Student: The target is an Asp23/Gls24 family envelope stress response protein from the Terrabacteria group. Its site is a strand edge and the helix beside it.

The target sequence is: MSGSIQITEAALASLIGLTAHEIPGVVGMAPANLKEGLSRVLGRANVSDGVVIGKDGGKFTADLYIVAAYGVNIPRVAENITERVQHIVKTQAGIDLAALRVHAVGVQRV

The starting minibinder, of 71 residues, is: GPPPRPVLVITLRRNGRDIEFVFYERGGLELEEIARAVLSAIRDARPDQELAIRPDPEYREEIERVVARLQ

Folding the sequences together gives this model.
Amino acid sequence: MSGSIQITEAALASLIGLTAHEIPGVVGMAPANLKEGLSRVLGRANVSDGVVIGKDGGKFTADLYIVAAYGVNIPRVAENITERVQHIVKTQAGIDLAALRVHAVGVQRV
Amino acid sequence: GPPPRPVLVITLRRNGRDIEFVFYERGGLELEEIARAVLSAIRDARPDQELAIRPDPEYREEIERVVARLQ
Repeated sequence: MSGSIQITEAALASLIGLTAHEIPGVVGMAPANLKEGLSRVLGRANVSDGVVIGKDGGKFTADLYIVAAYGVNIPRVAENITERVQHIVKTQAGIDLAALRVHAVGVQRV
Repeated sequence: GPPPRPVLVITLRRNGRDIEFVFYERGGLELEEIARAVLSAIRDARPDQELAIRPDPEYREEIERVVARLQ
């Protein structure tokens, strides 16, 4: 382990969410329903809405909740998200995600 | 409210890595759009990928019916 970068879960979620939002076919990140109650109680918007960071065996995992453009090939969009996110997280944060899951929670006409 | 229940999971495995796509029937994602995702996954599957399509049992027949209609 030559050289390392310490990253907060919030910073990792932001990096992932910004990257995913730029993939063609993604129109937005959905608010994470799992966090909506806490955010509403605390009166704060979570900057990592739509990205849930976890750990499995000491390695980070991520679940992304996206809204896709109507009529796009959603499996292809999700595959592109996975490839780009894993690359960016590796090169900019030095992290290999143990898992990355894409949840298509809606579509929107653009 | 509780999170919506997934109606479909598609798994692509390539080089020992799993990519999971999880679909919910809400937010404009009706069974027709989910069925189109199934057809797209089958059409675009690469020879070096293993594809698994796992509909929720309560939705399986309806998804299959819509897939057949779209073909």

How do they meet?

Tutor: The binder's second strand pairs with the target's backbone at V102 and A104, while its first helix sits against the target's P75. All structures and effects here come from computation, and none from experiment.

Student: What does D18→L + L29→I do?

Tutor: Binder D18, on the pairing strand, has no stable contact, and loop residue L29 lies along target A104 through V107. This candidate is predicted to be strongly beneficial and becomes the parent sequence. L18 touches target A99 and forms backbone hydrogen bonds with A98 and L100, while I29 covers A104 through G106. Longer strand pairing may explain the gain, but neither mutation can take sole credit.

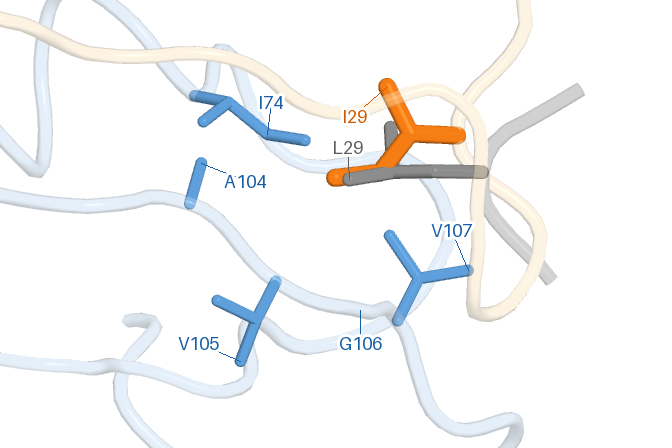
L29→I is shown near target A104 through V107, with the old side chain gray, the new one orange and target residues blue. Throughout, dashed lines are the polar contacts of just the one model drawn; the description keeps to bonds found in a majority of the models.

Student: And R17→Q + I29→H?

Tutor: Binder strand residue R17 only grazes target Q86, L97 and A98, and I29 covers A104 through G106. The pair is predicted to be severely damaging. No reliable pose emerges, so contacts cannot tell us why.

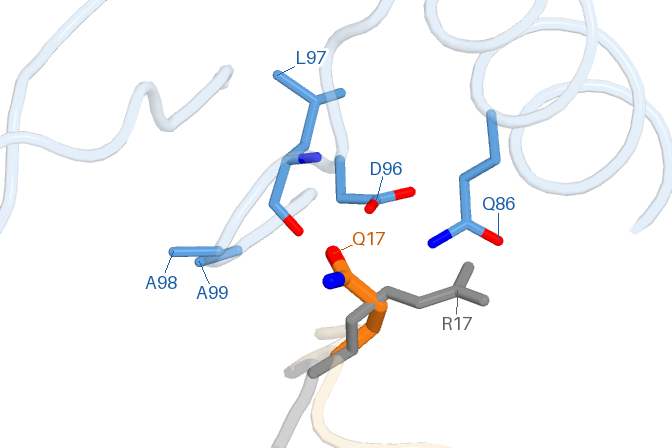
R17→Q is overlaid on the parent's pose near target Q86, L97 and A98.

Student: What about L18→P + E20→V?

Tutor: Both binder residues pair with the target's backbone, and E20 also forms a salt bridge with target R101. This is predicted to be highly deleterious, and the binder's placement is uncertain. Proline lacks the amide hydrogen used in strand pairing and valine cannot form the salt bridge, so either could contribute.

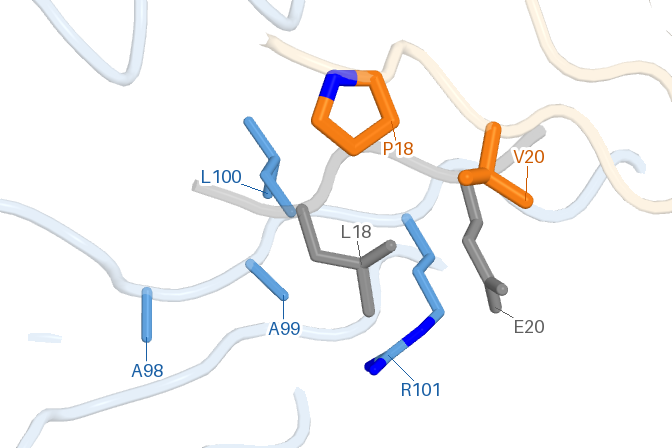
L18→P + E20→V is shown with target A98 through R101.

Student: How does G16→Q + R26→N fare?

Tutor: Both are in binder loops, G16 brushing target A98, and R26 brushing L34, V105 and G106. The candidate is predicted to be very damaging, with no dependable pose. Those light contacts do not explain it, though the loop may need glycine's flexibility.

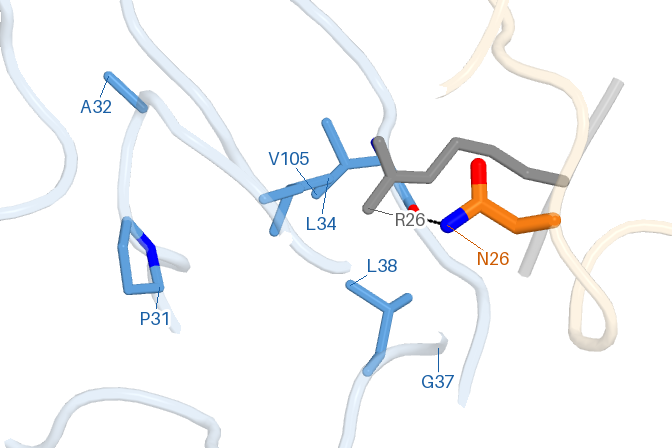
R26→N is shown near target A32, L34 and V105.

Student: What happens with F21→L alone?

Tutor: F21 reaches from the binder's strand to A78, E79 and T82 on the target helix. Leucine is predicted to be strongly advantageous and joins the parent sequence. The pose shifts, and L21 settles among target I74, P75, A78 and V102. Binder R14 gains a salt bridge to target E79, although L18 loses its backbone bonds. The smaller, branched side chain probably fits better into the hydrophobic space between helix and strand.

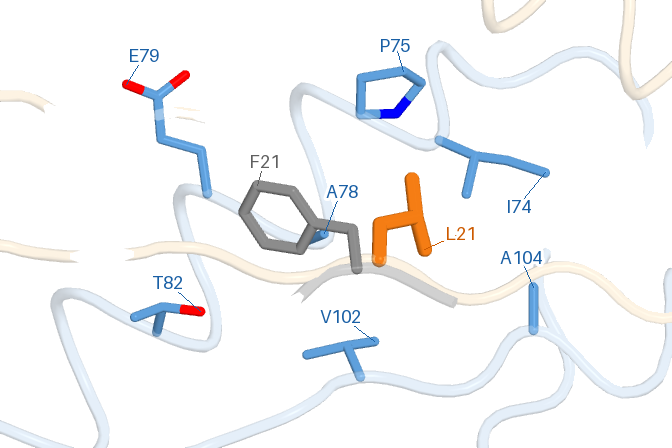
F21→L is shown among target I74, P75, A78, E79, T82 and V102.

Student: And L21→M + E33→Q?

Tutor: L21 occupies that space, and E33, on the binder's first helix, rests against target Y70. Together the mutations are predicted to be deleterious. Q33 still touches Y70, but M21 loses target I74 and V102, which suggests that unbranched methionine fills the space less well.

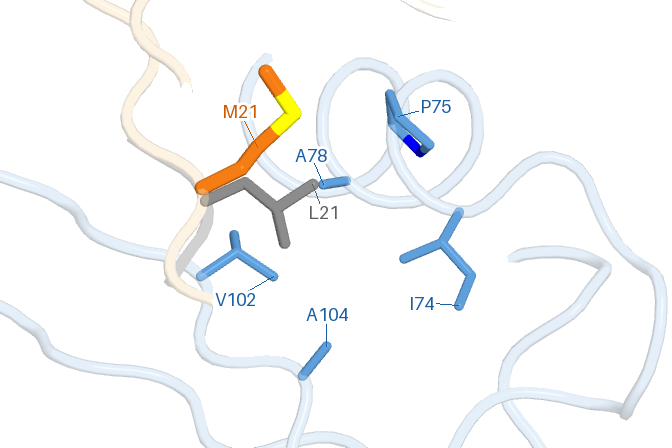
L21→M is shown with target I74, P75, A78 and V102.

Student: What of I19→Y + I29→H?

Tutor: Binder strand residue I19 meets target A78, E79 and T82, and I29 now spans A104 through V107. The result is predicted to be neutral, so the parent sequence stays. In a shifted pose, Y19 touches target T82 and L100 and hydrogen-bonds to Q86, while H29 bonds to A104's backbone. New polar contacts may offset lost packing. Histidine at 29 can evidently be accommodated in this setting.

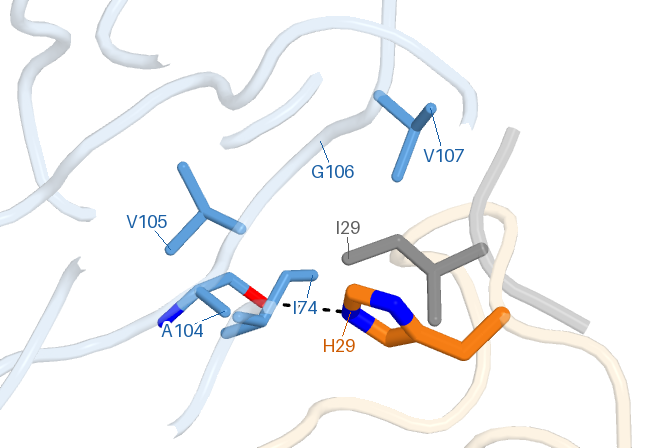
I29→H is shown beside target I74 and A104 through V107.

Student: How about Y24→P + I29→P?

Tutor: Binder strand residue Y24 lies against target H103 and V105 and hydrogen-bonds to H103, with I29 along A104 through V107. These prolines are predicted to be damaging. P24 keeps only V105, P29 keeps A104 and V107, and binder G27 loses its backbone bond to V107. Lost packing and a constrained backbone may both matter.

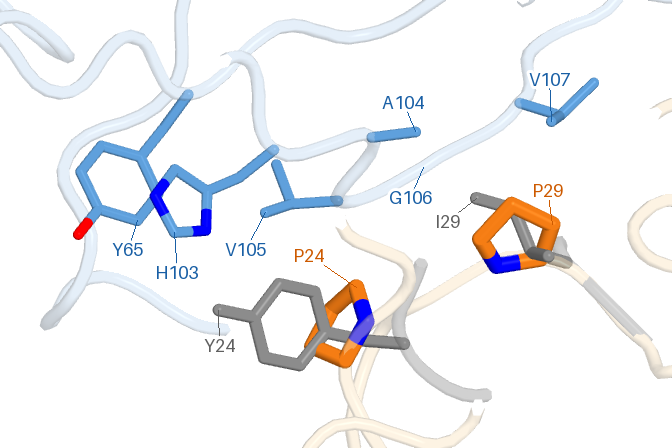
Y24→P + I29→P is shown with target H103 through V107.

Student: What does L18→Q do?

Tutor: In this parent, binder L18 only skims target T82 and Q86. Glutamine is predicted to be tolerated, but is not carried forward. It just grazes T82, so this side chain probably contributes little in the current pose.

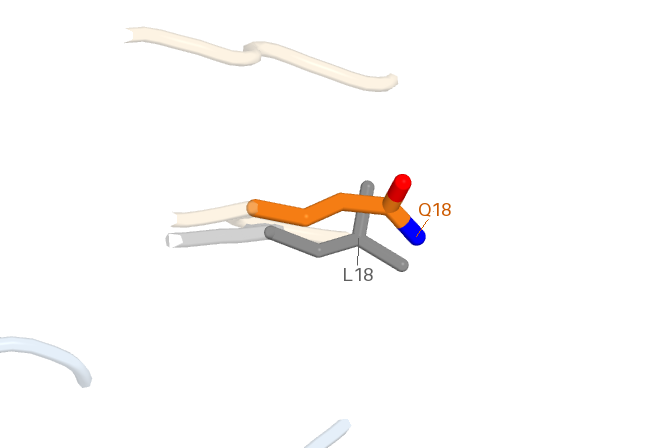
L18→Q is shown with no target residue close enough to draw.

Student: And E20→N + L21→M?

Tutor: Binder E20 leans on target R101 and pairs with V102's backbone, while L21 touches I74, P75, A78 and V102. This combination is predicted to be deleterious. N20 preserves the glutamate's contacts, whereas M21 again loses I74 and V102, making methionine the likelier cause.

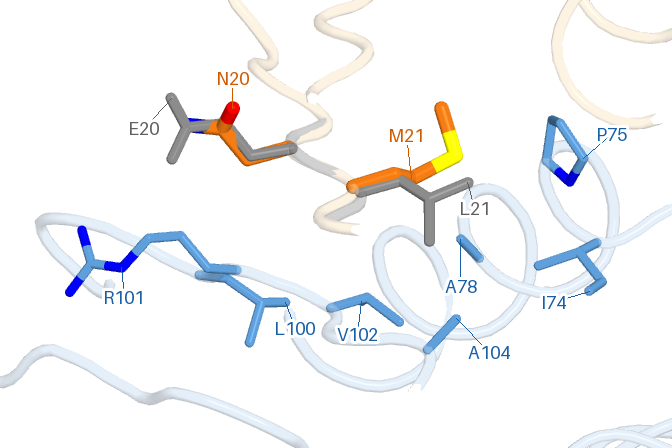
E20→N + L21→M is shown with target I74, P75, A78, R101 and V102.

Student: What about L21→Y + I29→E?

Tutor: Both binder residues cover nonpolar surface, L21 between the target's helix and strand, and I29 along A104 through V107. The candidate is predicted to be severely deleterious and has no trustworthy pose. Tyrosine may be too bulky, and glutamate's charge may be costly to bury.

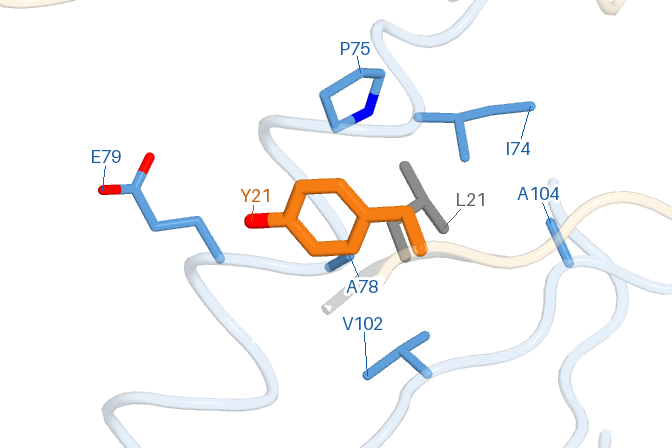
L21→Y is shown among target I74, P75, A78 and V102.

Student: How does V22→I + Q49→D compare?

Tutor: Binder V22 pairs with the target's backbone at V102 and A104 and touches H103, while loop residue Q49 hardly reaches E79. The pair is predicted to be beneficial, and both enter the parent sequence. I22 keeps those contacts and adds packing against target R101, while D49 has no lasting contact. Isoleucine suits a strand and reaches slightly farther, which plausibly helps, but its effect is not isolated.

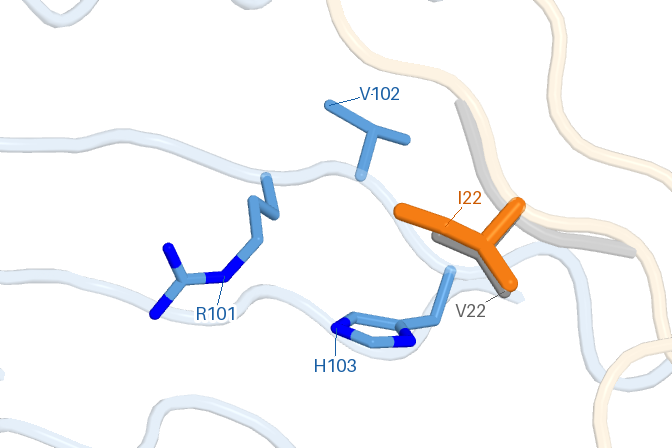
V22→I is shown beside target R101, V102 and H103.

Student: What follows from F23→R + E33→F?

Tutor: Binder strand residue F23 sits against target I74 and A104, and E33 against Y70. This is predicted to be highly damaging, leaving the pose unresolved. Putting arginine's charge on a hydrophobic patch is a plausible cause, though phenylalanine's bulk at 33 could contribute.

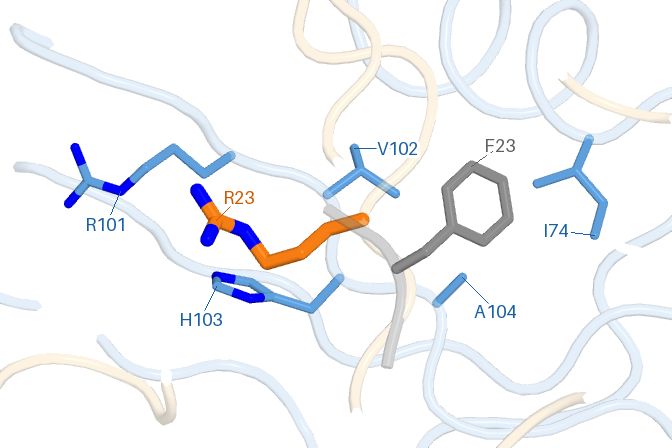
F23→R is overlaid on the parent's pose near target I74, V102 and A104.

Student: And E20→R + I29→E?

Tutor: Binder E20 contacts target R101 and V102, and I29 covers A104 through V107. These mutations are predicted to be strongly deleterious, with no credible pose. Arginine may repel R101, and glutamate again puts charge by nonpolar surface.

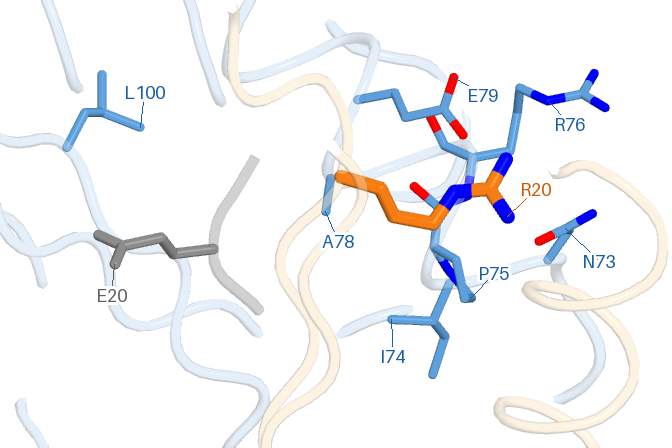
E20→R is overlaid on the parent's pose, with target P75, R76, E79 and L100 drawn.

Student: What does A37→V do?

Tutor: A37, on the binder's first helix, rests on target P75. Valine is predicted to be damaging. It still touches P75, but binder A41 loses that contact and E33 loses target Y70. The larger side chain probably props the helix away.

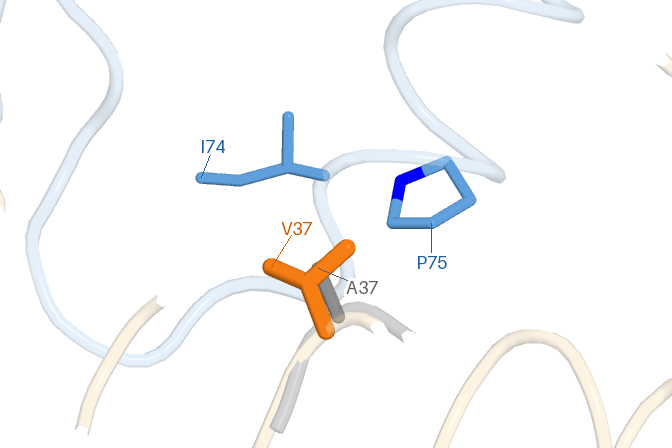
A37→V is shown with target I74 and P75.

Student: And E33→Q by itself?

Tutor: Binder E33 lies against target Y70. The mutation is predicted to be neutral and is not kept. Q33 makes the same contact, so the charge seems unnecessary. That further implicates methionine in L21→M + E33→Q.

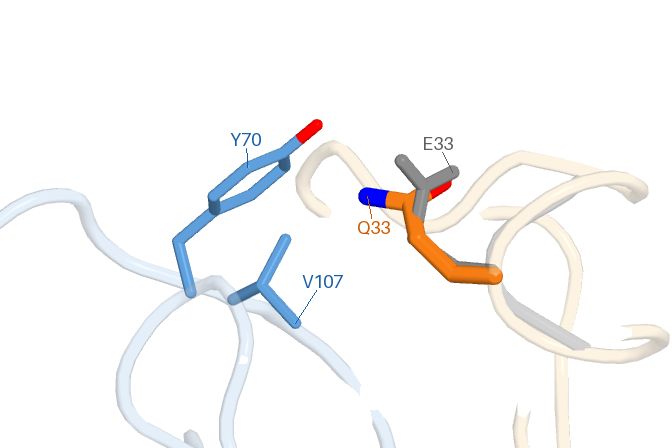
E33→Q is shown with target Y70 and V107.

Student: What about I19→H + G27→D?

Tutor: Binder I19 touches target A78, E79 and T82, and loop residue G27 bonds to V107's backbone. The candidate is predicted to be deleterious. H19 gives up A78 and gains a hydrogen bond to target E83. D27 disengages, binder G28 takes over the V107 bond, and Y24 loses its backbone bond to target A104. Either poorer nonpolar packing or a rearranged loop could be responsible.

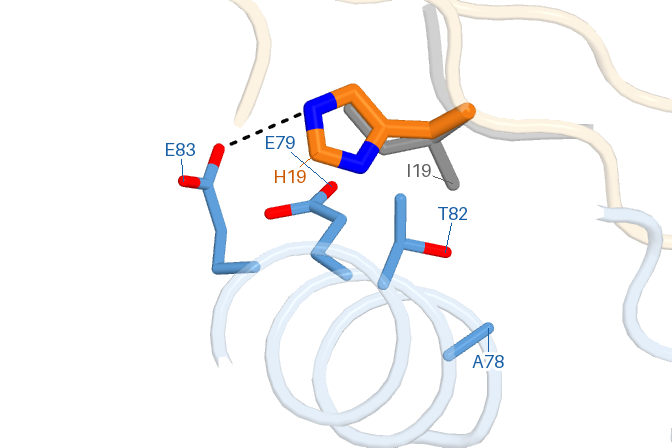
I19→H is shown with target A78, E79, T82 and E83.

Student: Which sequence ranks best overall?

Tutor: The one carrying D18→L + F21→L + V22→I + L29→I + Q49→D, a set predicted to be strongly advantageous over the start: GPPPRPVLVITLRRNGRLIELIFYERGGIELEEIARAVLSAIRDARPDDELAIRPDPEYREEIERVVARLQ

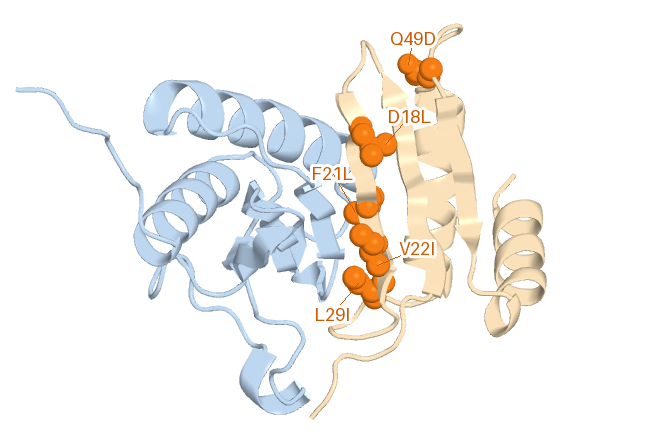
The whole complex is shown with the target pale blue, the binder pale orange and side chains that differ from the start as orange spheres.

Student: What does this target want from a binder?

Tutor: The predictions favor a strand whose positions 20, 22 and 24 pair with the target's backbone at V102 and A104, followed by a glycine at 27 that bonds to V107. The clearest side-chain preference is leucine at 21, between target I74, P75, A78 and V102. Around it, the favored design has branched hydrophobic residues at 19, 22 and 29, phenylalanine at 23 against target I74 and A104, and tyrosine at 24 against H103. A small alanine at 37 suits the close approach to target P75. At the rim, binder R14 and D44 form modelled salt bridges with target E79 and R76, while positions 18 and 33 accept glutamine.

The predictions disfavor aromatic residues at 21 and extra bulk at 37. On the less direct evidence of paired mutations, they also argue against methionine at 21, proline in the pairing strand, arginine at 20, and charge at 23 or 29.